# Redesigning a minibinder against a cyclophilin-like domain

The target was a cyclophilin-like domain-containing protein from Bacteroidota.

Target sequence: MKKTLFILITIVSCMNSLNAQNMKLKVTIGRKEFTSTLNDSDAAKELVKLFPMTVNMSEHNGNEKYYNLPKNMPGKAANPGSVQAGDLMIWSSSTLVLFYAGSRTSYSYIRLGEIDNPCGLQEAVGGGSVEVAFELAKQTE

Starting binder sequence: MPSPEAVVEALEAAGMSDEEIEEYLLRLQDRIFEAEDLSEEERREALDYLKSIMFVHRDKVMERNQ

A model of the two together, with the target as the first chain:
Amino acid sequence: MKKTLFILITIVSCMNSLNAQNMKLKVTIGRKEFTSTLNDSDAAKELVKLFPMTVNMSEHNGNEKYYNLPKNMPGKAANPGSVQAGDLMIWSSSTLVLFYAGSRTSYSYIRLGEIDNPCGLQEAVGGGSVEVAFELAKQTE
Amino acid sequence: MPSPEAVVEALEAAGMSDEEIEEYLLRLQDRIFEAEDLSEEERREALDYLKSIMFVHRDKVMERNQ
Repeated sequence: MKKTLFILITIVSCMNSLNAQNMKLKVTIGRKEFTSTLNDSDAAKELVKLFPMTVNMSEHNGNEKYYNLPKNMPGKAANPGSVQAGDLMIWSSSTLVLFYAGSRTSYSYIRLGEIDNPCGLQEAVGGGSVEVAFELAKQTE
Repeated sequence: MPSPEAVVEALEAAGMSDEEIEEYLLRLQDRIFEAEDLSEEERREALDYLKSIMFVHRDKVMERNQ
């Protein structure tokens, strides 16, 4: 009887680990809504604690919008070699970056995840500063 | 306050490598977040200034690596 309960607890713990899912976001830019999938990094987990978050993102380099977060994110940055439209990343520990066009890069980032379908993203963010709302996606039954 | 460009130029003139400048600026960022004597507004302003310096340095490094 005690061994049966222990085995059940162990199985449930293993099943929960195997069923862990990446967090889903809703990203709203003007009248456009995008879905995004975050990875299971410590940085992504810390970022969502700031949600819901509506911020004015600044333009840089013609391919990225950025916002300086109020805290450092955990994790180790790595050079991805290139970035793609829809990528979500952390630069310099505390700057949230949304890429809306691809490029090669020599910089290091902490990868957070991506916009699932970046079609229309560049048009939505436009050429200047833009308000972006981030929130955890509601469960659609 | 000096411009972000003037700050980067001063760090380079002091003989700091690109890696040393990056590490130095990241340590300043940590101190800004950890400072207990800054208001929220002072912290935001300090961080925004520091980030401007970091962006200027990043862009200069990109230009050299073309």

Every structure and binding effect described here was predicted by computation, and none was measured.

Mutant 1. The starting design was the first template. Isoleucine in place of Phe33, with asparagine in place of Arg58, appeared in the prediction to impair binding severely. On the binder's second helix, Phe33 had rested against the target's Pro70, Lys71, Asn72 and Ser94. On its third, Arg58 had formed a salt bridge with the target's Glu64, leaned on Trp91 and Tyr107, and made a backbone hydrogen bond with Tyr107. The mutant could not be placed reliably, and either replacement could have been responsible.

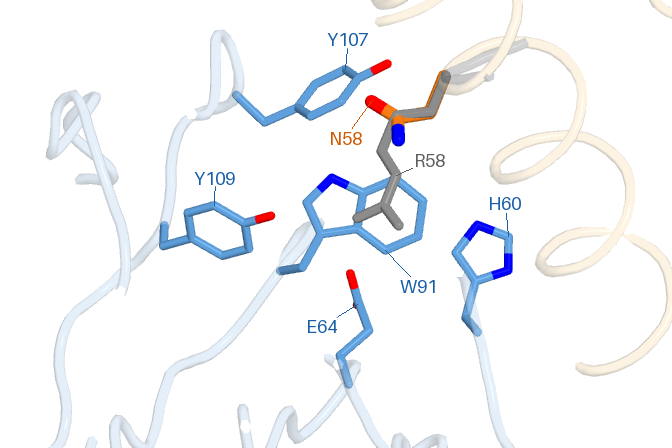
Asparagine in place of Arg58, overlaid on the template's pose near the target's His60, Glu64, Trp91, Tyr107 and Tyr109, with the old side chain gray, the new one orange and target residues blue. Here and below, any dashes link polar atoms that lie close in one sampled model; a bond that most other predictions lack is treated as absent in the text.

Mutant 2. With aspartate in place of Leu26 and asparagine in place of Phe33, the predicted grip on the target loosened. Leu26 had touched the target's Ser92, while Phe33 had covered the loop from Pro70 to Asn72. No dependable binding mode emerged. Trading greasy side chains for small polar ones probably gave up useful buried surface.

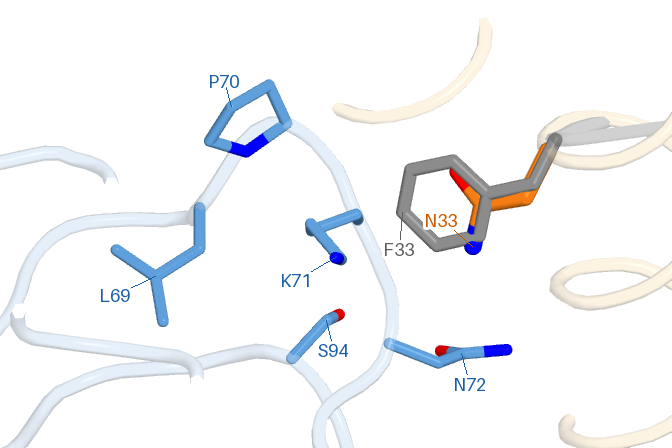
Asparagine in place of Phe33, overlaid on the template's pose beside the target's Pro70, Lys71, Asn72 and Ser94.

Mutant 3. For predicted binding, glutamate in place of Asp37 together with phenylalanine in place of Met54 was inconsequential. Binder position 37, in a loop, made no lasting contact with either side chain. On the third helix, Phe54 kept methionine's contact with the target's Trp91 and also reached Ser92. There seemed to be room for a ring but no clear reward, and the template stayed unchanged.

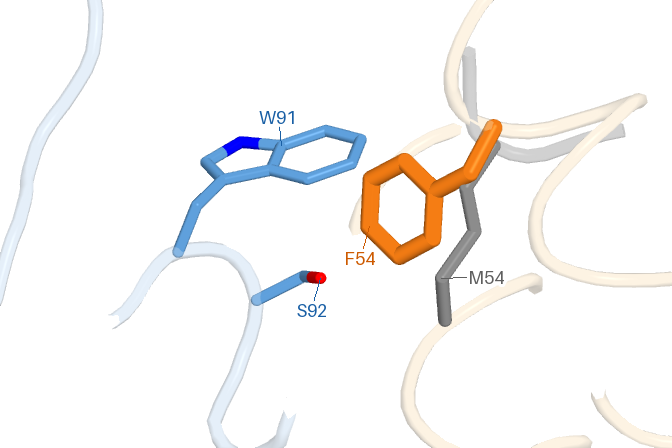
Phenylalanine in place of Met54, beside the target's Trp91 and Ser92.

Mutant 4. Next came isoleucine in place of Leu47; relative to the template, computed binding improved. This third-helix leucine had only grazed the target's Asn68 and Leu69, whereas isoleucine settled against Asn68. The side chains are isomers, so branching closer to the backbone probably just gave a better fit. This mutant became the template.

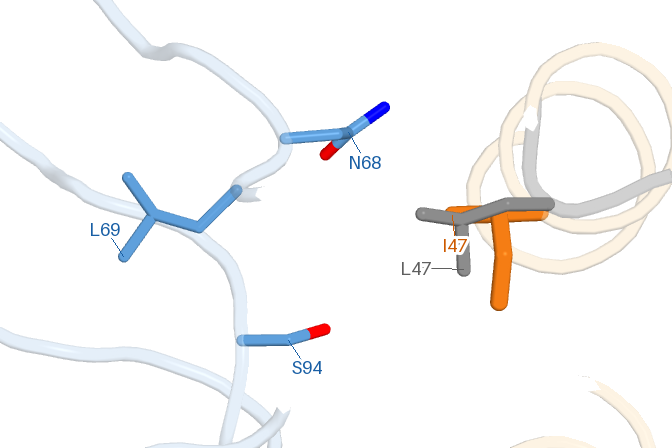
Isoleucine in place of Leu47, near the target's Asn68, Leu69 and Ser94.

Mutant 5. Lysine in place of Met54 appeared to weaken modelled binding greatly. Methionine had lain against the target's Trp91, and with lysine the position of the whole binder became uncertain. The new charge sat about a helical turn from each of the binder's Lys51 and Arg58, so crowding of positive charges was one possible cause.

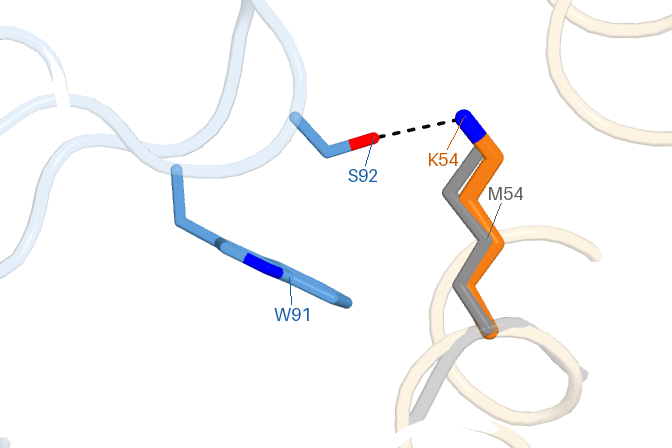
Lysine in place of Met54, beside the target's Trp91 and Ser92.

Mutant 6. With leucine in place of Phe33, the computed grip loosened sharply. No trustworthy complex remained to show what became of the contacts with the target's Pro70, Lys71, Asn72 and Ser94. Since leucine is also hydrophobic, greasiness alone was evidently not enough. The site probably needed the breadth of a flat ring, a shape that stacks well on proline.

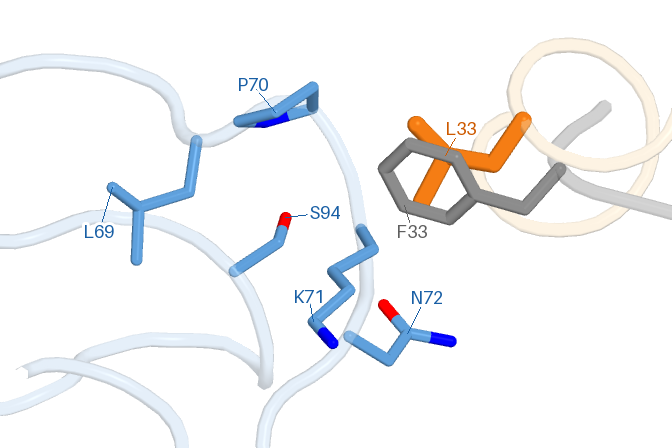
Leucine in place of Phe33, near the target's Pro70, Lys71, Asn72 and Ser94.

Mutant 7. For predicted binding, threonine in place of Lys51 combined with glutamine in place of Met54 was harmful. Lys51 had touched the target's Asn68 and hydrogen-bonded to Ser92, Ser94 and Thr95. The shorter threonine reached only Asn68, now with a hydrogen bond. Gln54 stayed against Trp91 and bonded to Ser92, as did the side chain of the binder's Gln29. Meanwhile, the binder's Arg58 lost a hydrogen bond to the target's His60 that it had in the template. The new bonds apparently did not make up for the old.

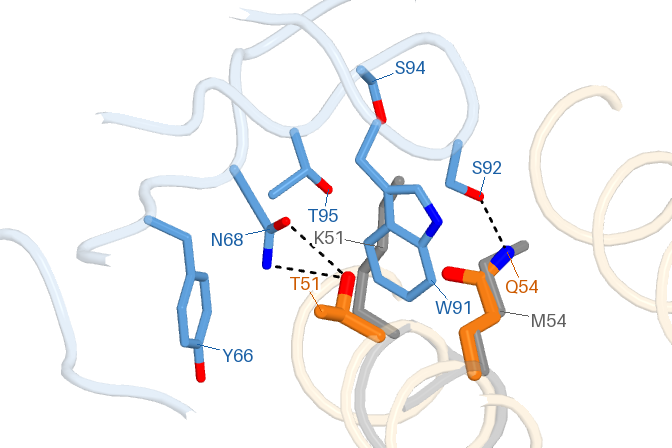
Threonine in place of Lys51 and glutamine in place of Met54, with the target's Asn68, Trp91, Ser92, Ser94 and Thr95.

Mutant 8. This one had tyrosine in place of Leu26 and isoleucine in place of Met54; predicted binding deteriorated badly. The old residues had touched the target's Ser92 and Trp91, respectively, and the mutant found no convincing placement. Tyrosine may have been too bulky, or isoleucine too short and stiff, but the pair could not separate these possibilities.

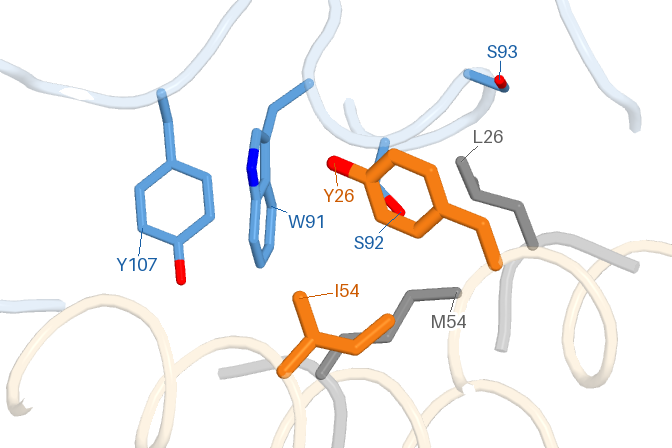
Tyrosine in place of Leu26 and isoleucine in place of Met54, near the target's Trp91, Ser92, Ser93 and Tyr107.

Mutant 9. Serine in place of Asp48 appeared to have no real effect on computed binding. The third-helix aspartate had hydrogen-bonded to the target's Asn68, which serine merely brushed. That bond seemed dispensable, perhaps because water can satisfy such polar groups about as well. The template kept Asp48.

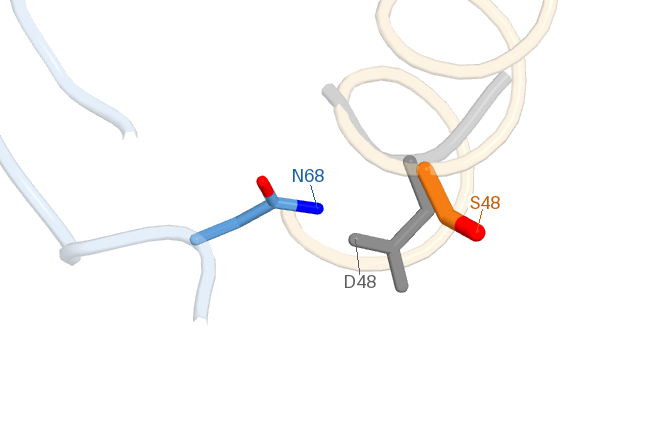
Serine in place of Asp48, beside the target's Asn68.

Mutant 10. With isoleucine in place of Leu26 and valine in place of Asp30, the modelled grip became much looser. Leu26 had met the target's Ser92 and Asp30 had hydrogen-bonded to Asn72, but the mutant's placement was too uncertain to read. Both new residues branch at the beta carbon, and having them a turn apart may have unsettled the second helix or its fit.

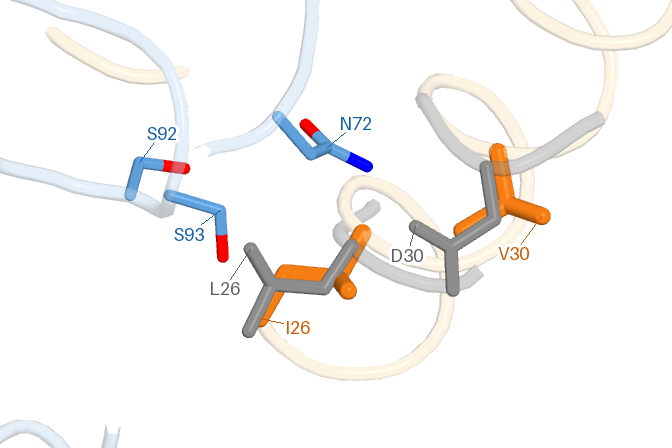
Isoleucine in place of Leu26 and valine in place of Asp30, near the target's Asn72, Ser92 and Ser93.

Mutant 11. For predicted binding, phenylalanine in place of Arg58 was very harmful. In the template, arginine paired with the target's Glu64, hydrogen-bonded to His60 and Tyr109, and lay against Trp91 and Tyr107, with a backbone bond to the latter. The mutant yielded no reliable complex. A ring might suit those aromatic neighbours, but it could supply neither the charge nor the side-chain hydrogen bonds.

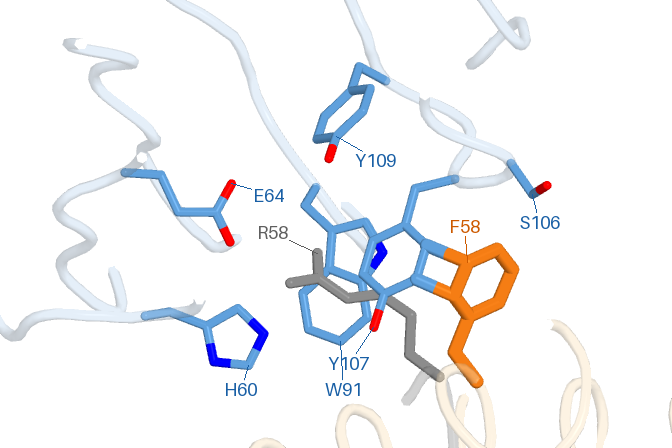
Phenylalanine in place of Arg58, among the target's His60, Glu64, Trp91, Tyr107 and Tyr109.

Mutant 12. Here methionine stood in place of Arg58; against the template, computed binding deteriorated steeply. Again the binder had no well-defined position. Methionine resembles arginine's flexible stalk without its charged tip, which suggested that the tip's interactions with the target's Glu64 and its neighbours were what this site required.

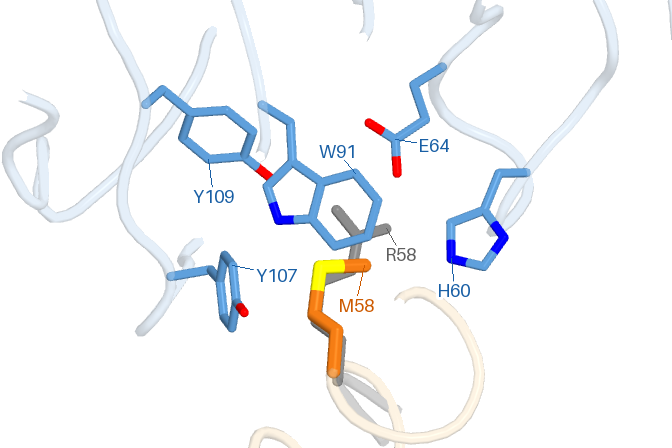
Methionine in place of Arg58, among the target's His60, Glu64, Trp91, Tyr107 and Tyr109.

Mutant 13. Tyrosine in place of Asp30 appeared to leave predicted binding much as it was. The ring rested on the target's Asn72, replacing aspartate's hydrogen bond. Elsewhere, the binder's Val61 gained contact with the target's Tyr107, and the binder's Lys51 lost a hydrogen bond to Ser92. Position 30 evidently did not need an acid, though the replacement was not kept.

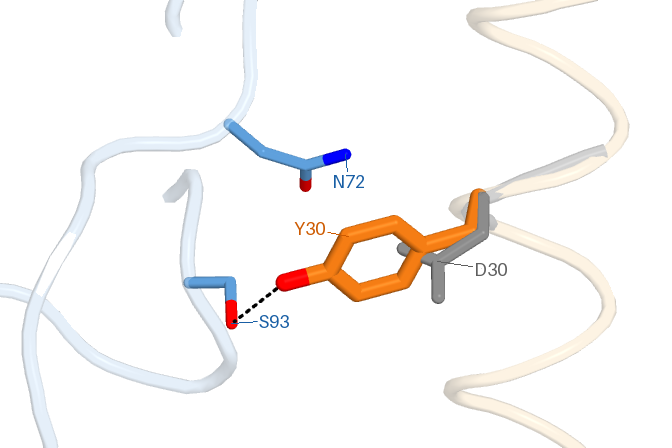
Tyrosine in place of Asp30, beside the target's Asn72 and Ser93.

Mutant 14. With alanine in place of Phe55 and isoleucine in place of Arg58, the predicted grip slackened drastically. Phe55 had nestled among the target's His60, Tyr66 and Trp91, next to arginine's salt bridge with Glu64. No credible arrangement was found. Removing the ring probably left a gap, but mutants 11 and 12 suggested that losing arginine could explain the result by itself.

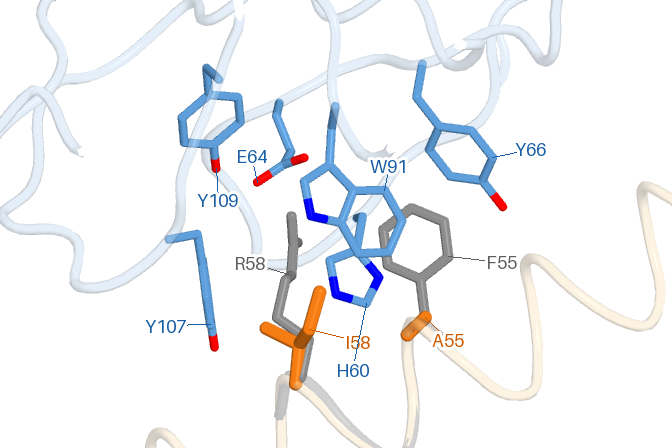
Alanine in place of Phe55 and isoleucine in place of Arg58, overlaid on the template's pose near the target's His60, Glu64, Tyr66, Trp91 and Tyr107.

Mutant 15. For modelled binding, glutamate in place of Gln29 along with lysine in place of Asp48 was detrimental. Gln29 had hydrogen-bonded to the target's Asn72, Ser94 and the backbone of Ser92, and Asp48 to Asn68. The mutant's contacts could not be established. Glutamate lacks glutamine's hydrogen-bond donor, making it a plausible culprit, although lysine at 48 might have hurt where serine had not.

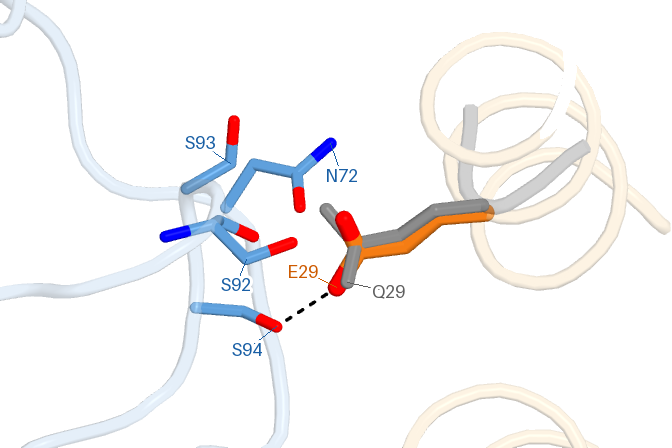
Glutamate in place of Gln29, near the target's Asn72, Ser92, Ser93 and Ser94.

Mutant 16. This mutant carried valine in place of Asp30 and leucine in place of Asp59; computed binding deteriorated greatly. The aspartates had hydrogen-bonded to the target's Asn72 and His60, respectively, and without them the docking was uncertain. Valine at 30 had also featured in mutant 10, so the drop could not be pinned on losing the His60 bond.

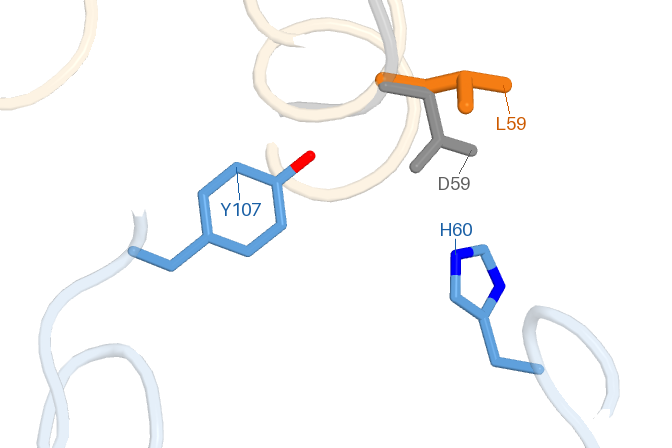
Leucine in place of Asp59, overlaid on the template's pose near the target's His60 and Tyr107.

Mutant 17. Tyrosine in place of Phe55, with phenylalanine in place of Met62, appeared to improve predicted binding. Tyr55 preserved the ring contacts with the target's His60, Tyr66 and Trp91 and added a hydrogen bond to Glu64. Phe62 took over methionine's contact with Tyr107, while the binder's Arg58 gave up its bond to His60. The new hydroxyl, the pairing of aromatic rings, or both may have helped. Both replacements entered the template.

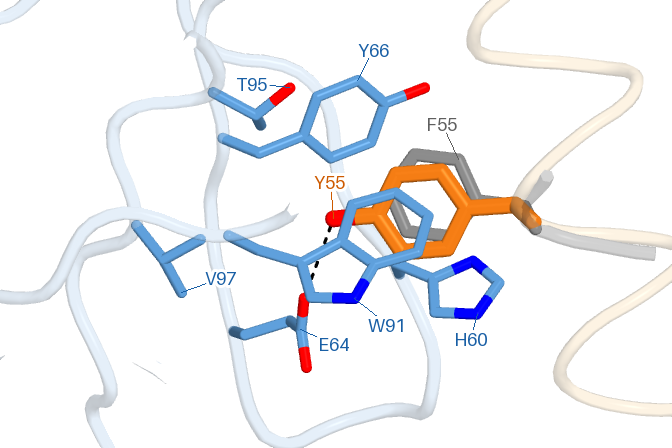
Tyrosine in place of Phe55, among the target's His60, Glu64, Tyr66 and Trp91.

Mutant 18. With glutamate in place of Arg27 and valine in place of Leu28, the computed grip tightened. Neither of these second-helix positions touched the target consistently, before or after, so the contacts offered no explanation. An effect on the binder's own fold or overall charge was conceivable. This became the template.

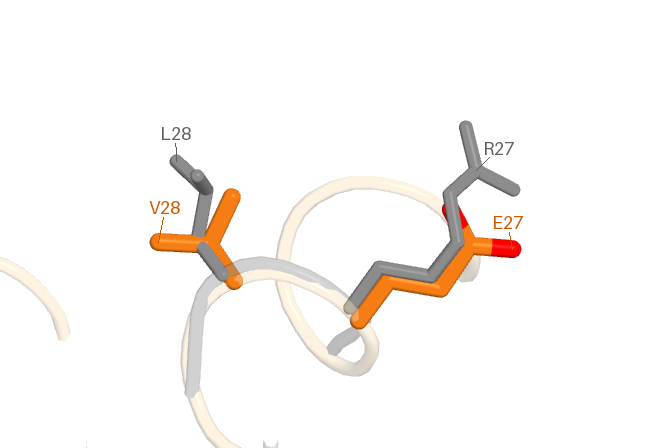
Glutamate in place of Arg27 and valine in place of Leu28, with no target residue close enough to be drawn.

Mutant 19. For predicted binding, threonine in place of Lys51 together with lysine in place of Met54 was beneficial. Thr51 gave up lysine's bonds to the target's Ser92, Ser94 and Thr95, but touched and hydrogen-bonded to Asn68. Lys54 lay along Trp91 and Ser92 and bonded to Ser92. Lysine at 54 had been very damaging in mutant 5, and threonine at 51 had been part of the weaker mutant 7. Moving the lysine one turn along the helix may have kept a positive charge near Ser92 without crowding, although the template had also changed since those mutants. Both replacements were kept.

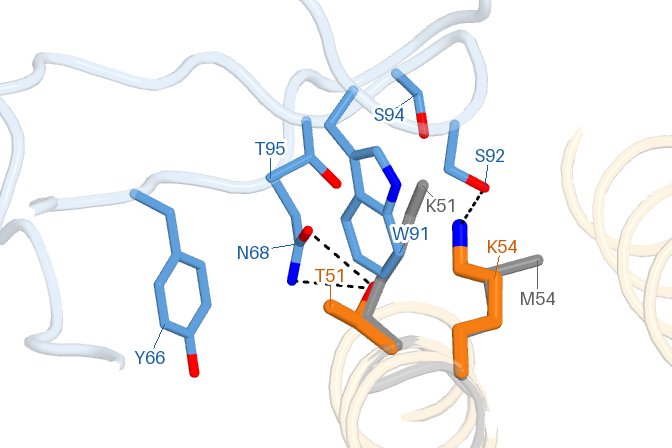
Threonine in place of Lys51 and lysine in place of Met54, with the target's Asn68, Trp91, Ser92, Ser94 and Thr95.

Mutant 19 was the best design overall, with a confidently modelled interface and far better predicted binding than the start. It carried Glu27, Val28, Ile47, Thr51, Lys54, Tyr55 and Phe62.

Final binder sequence: MPSPEAVVEALEAAGMSDEEIEEYLLEVQDRIFEAEDLSEEERREAIDYLTSIKYVHRDKVFERNQ

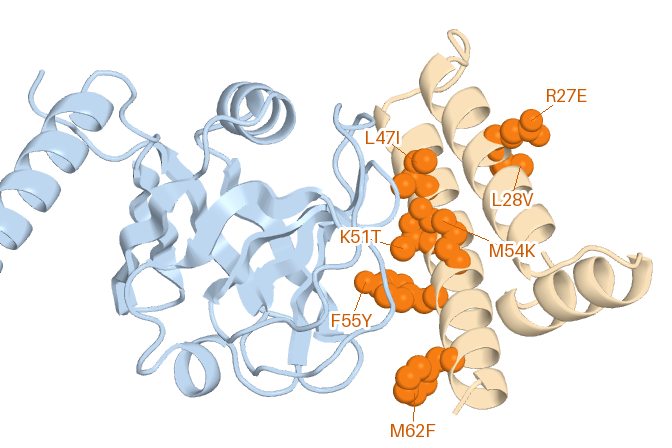
The final complex, with the target pale blue, the binder pale orange and the side chains that differ from the start shown as orange spheres.

So what does this target want? The predictions most clearly favored two binder residues: arginine at 58, pairing with the target's Glu64 beside Trp91 and Tyr107, and phenylalanine at 33, covering the loop from Pro70 to Asn72. Every mutant that replaced either fared worse, even with a hydrophobic substitute.

On the third helix, the predictions also favored isoleucine at 47 against the target's Asn68 and, as a pair, tyrosine at 55 reaching Glu64 with phenylalanine at 62 against Tyr107. Positions 51 and 54 were best treated together, with a short polar threonine facing Asn68 and a long lysine running past Trp91 to Ser92. The binder's Gln29 and Asp59 seemed worth keeping for their hydrogen bonds, though neither was tested alone, while positions 30 and 48 allowed some freedom. Glu27 and Val28 jointly helped without any steady contact.

The predictions argued against lysines at both 51 and 54, against an uncharged residue at 58, and against removing the ring at 33. More tentatively, they discouraged valine at 30 and replacements of Leu26, which were seen only in double mutants.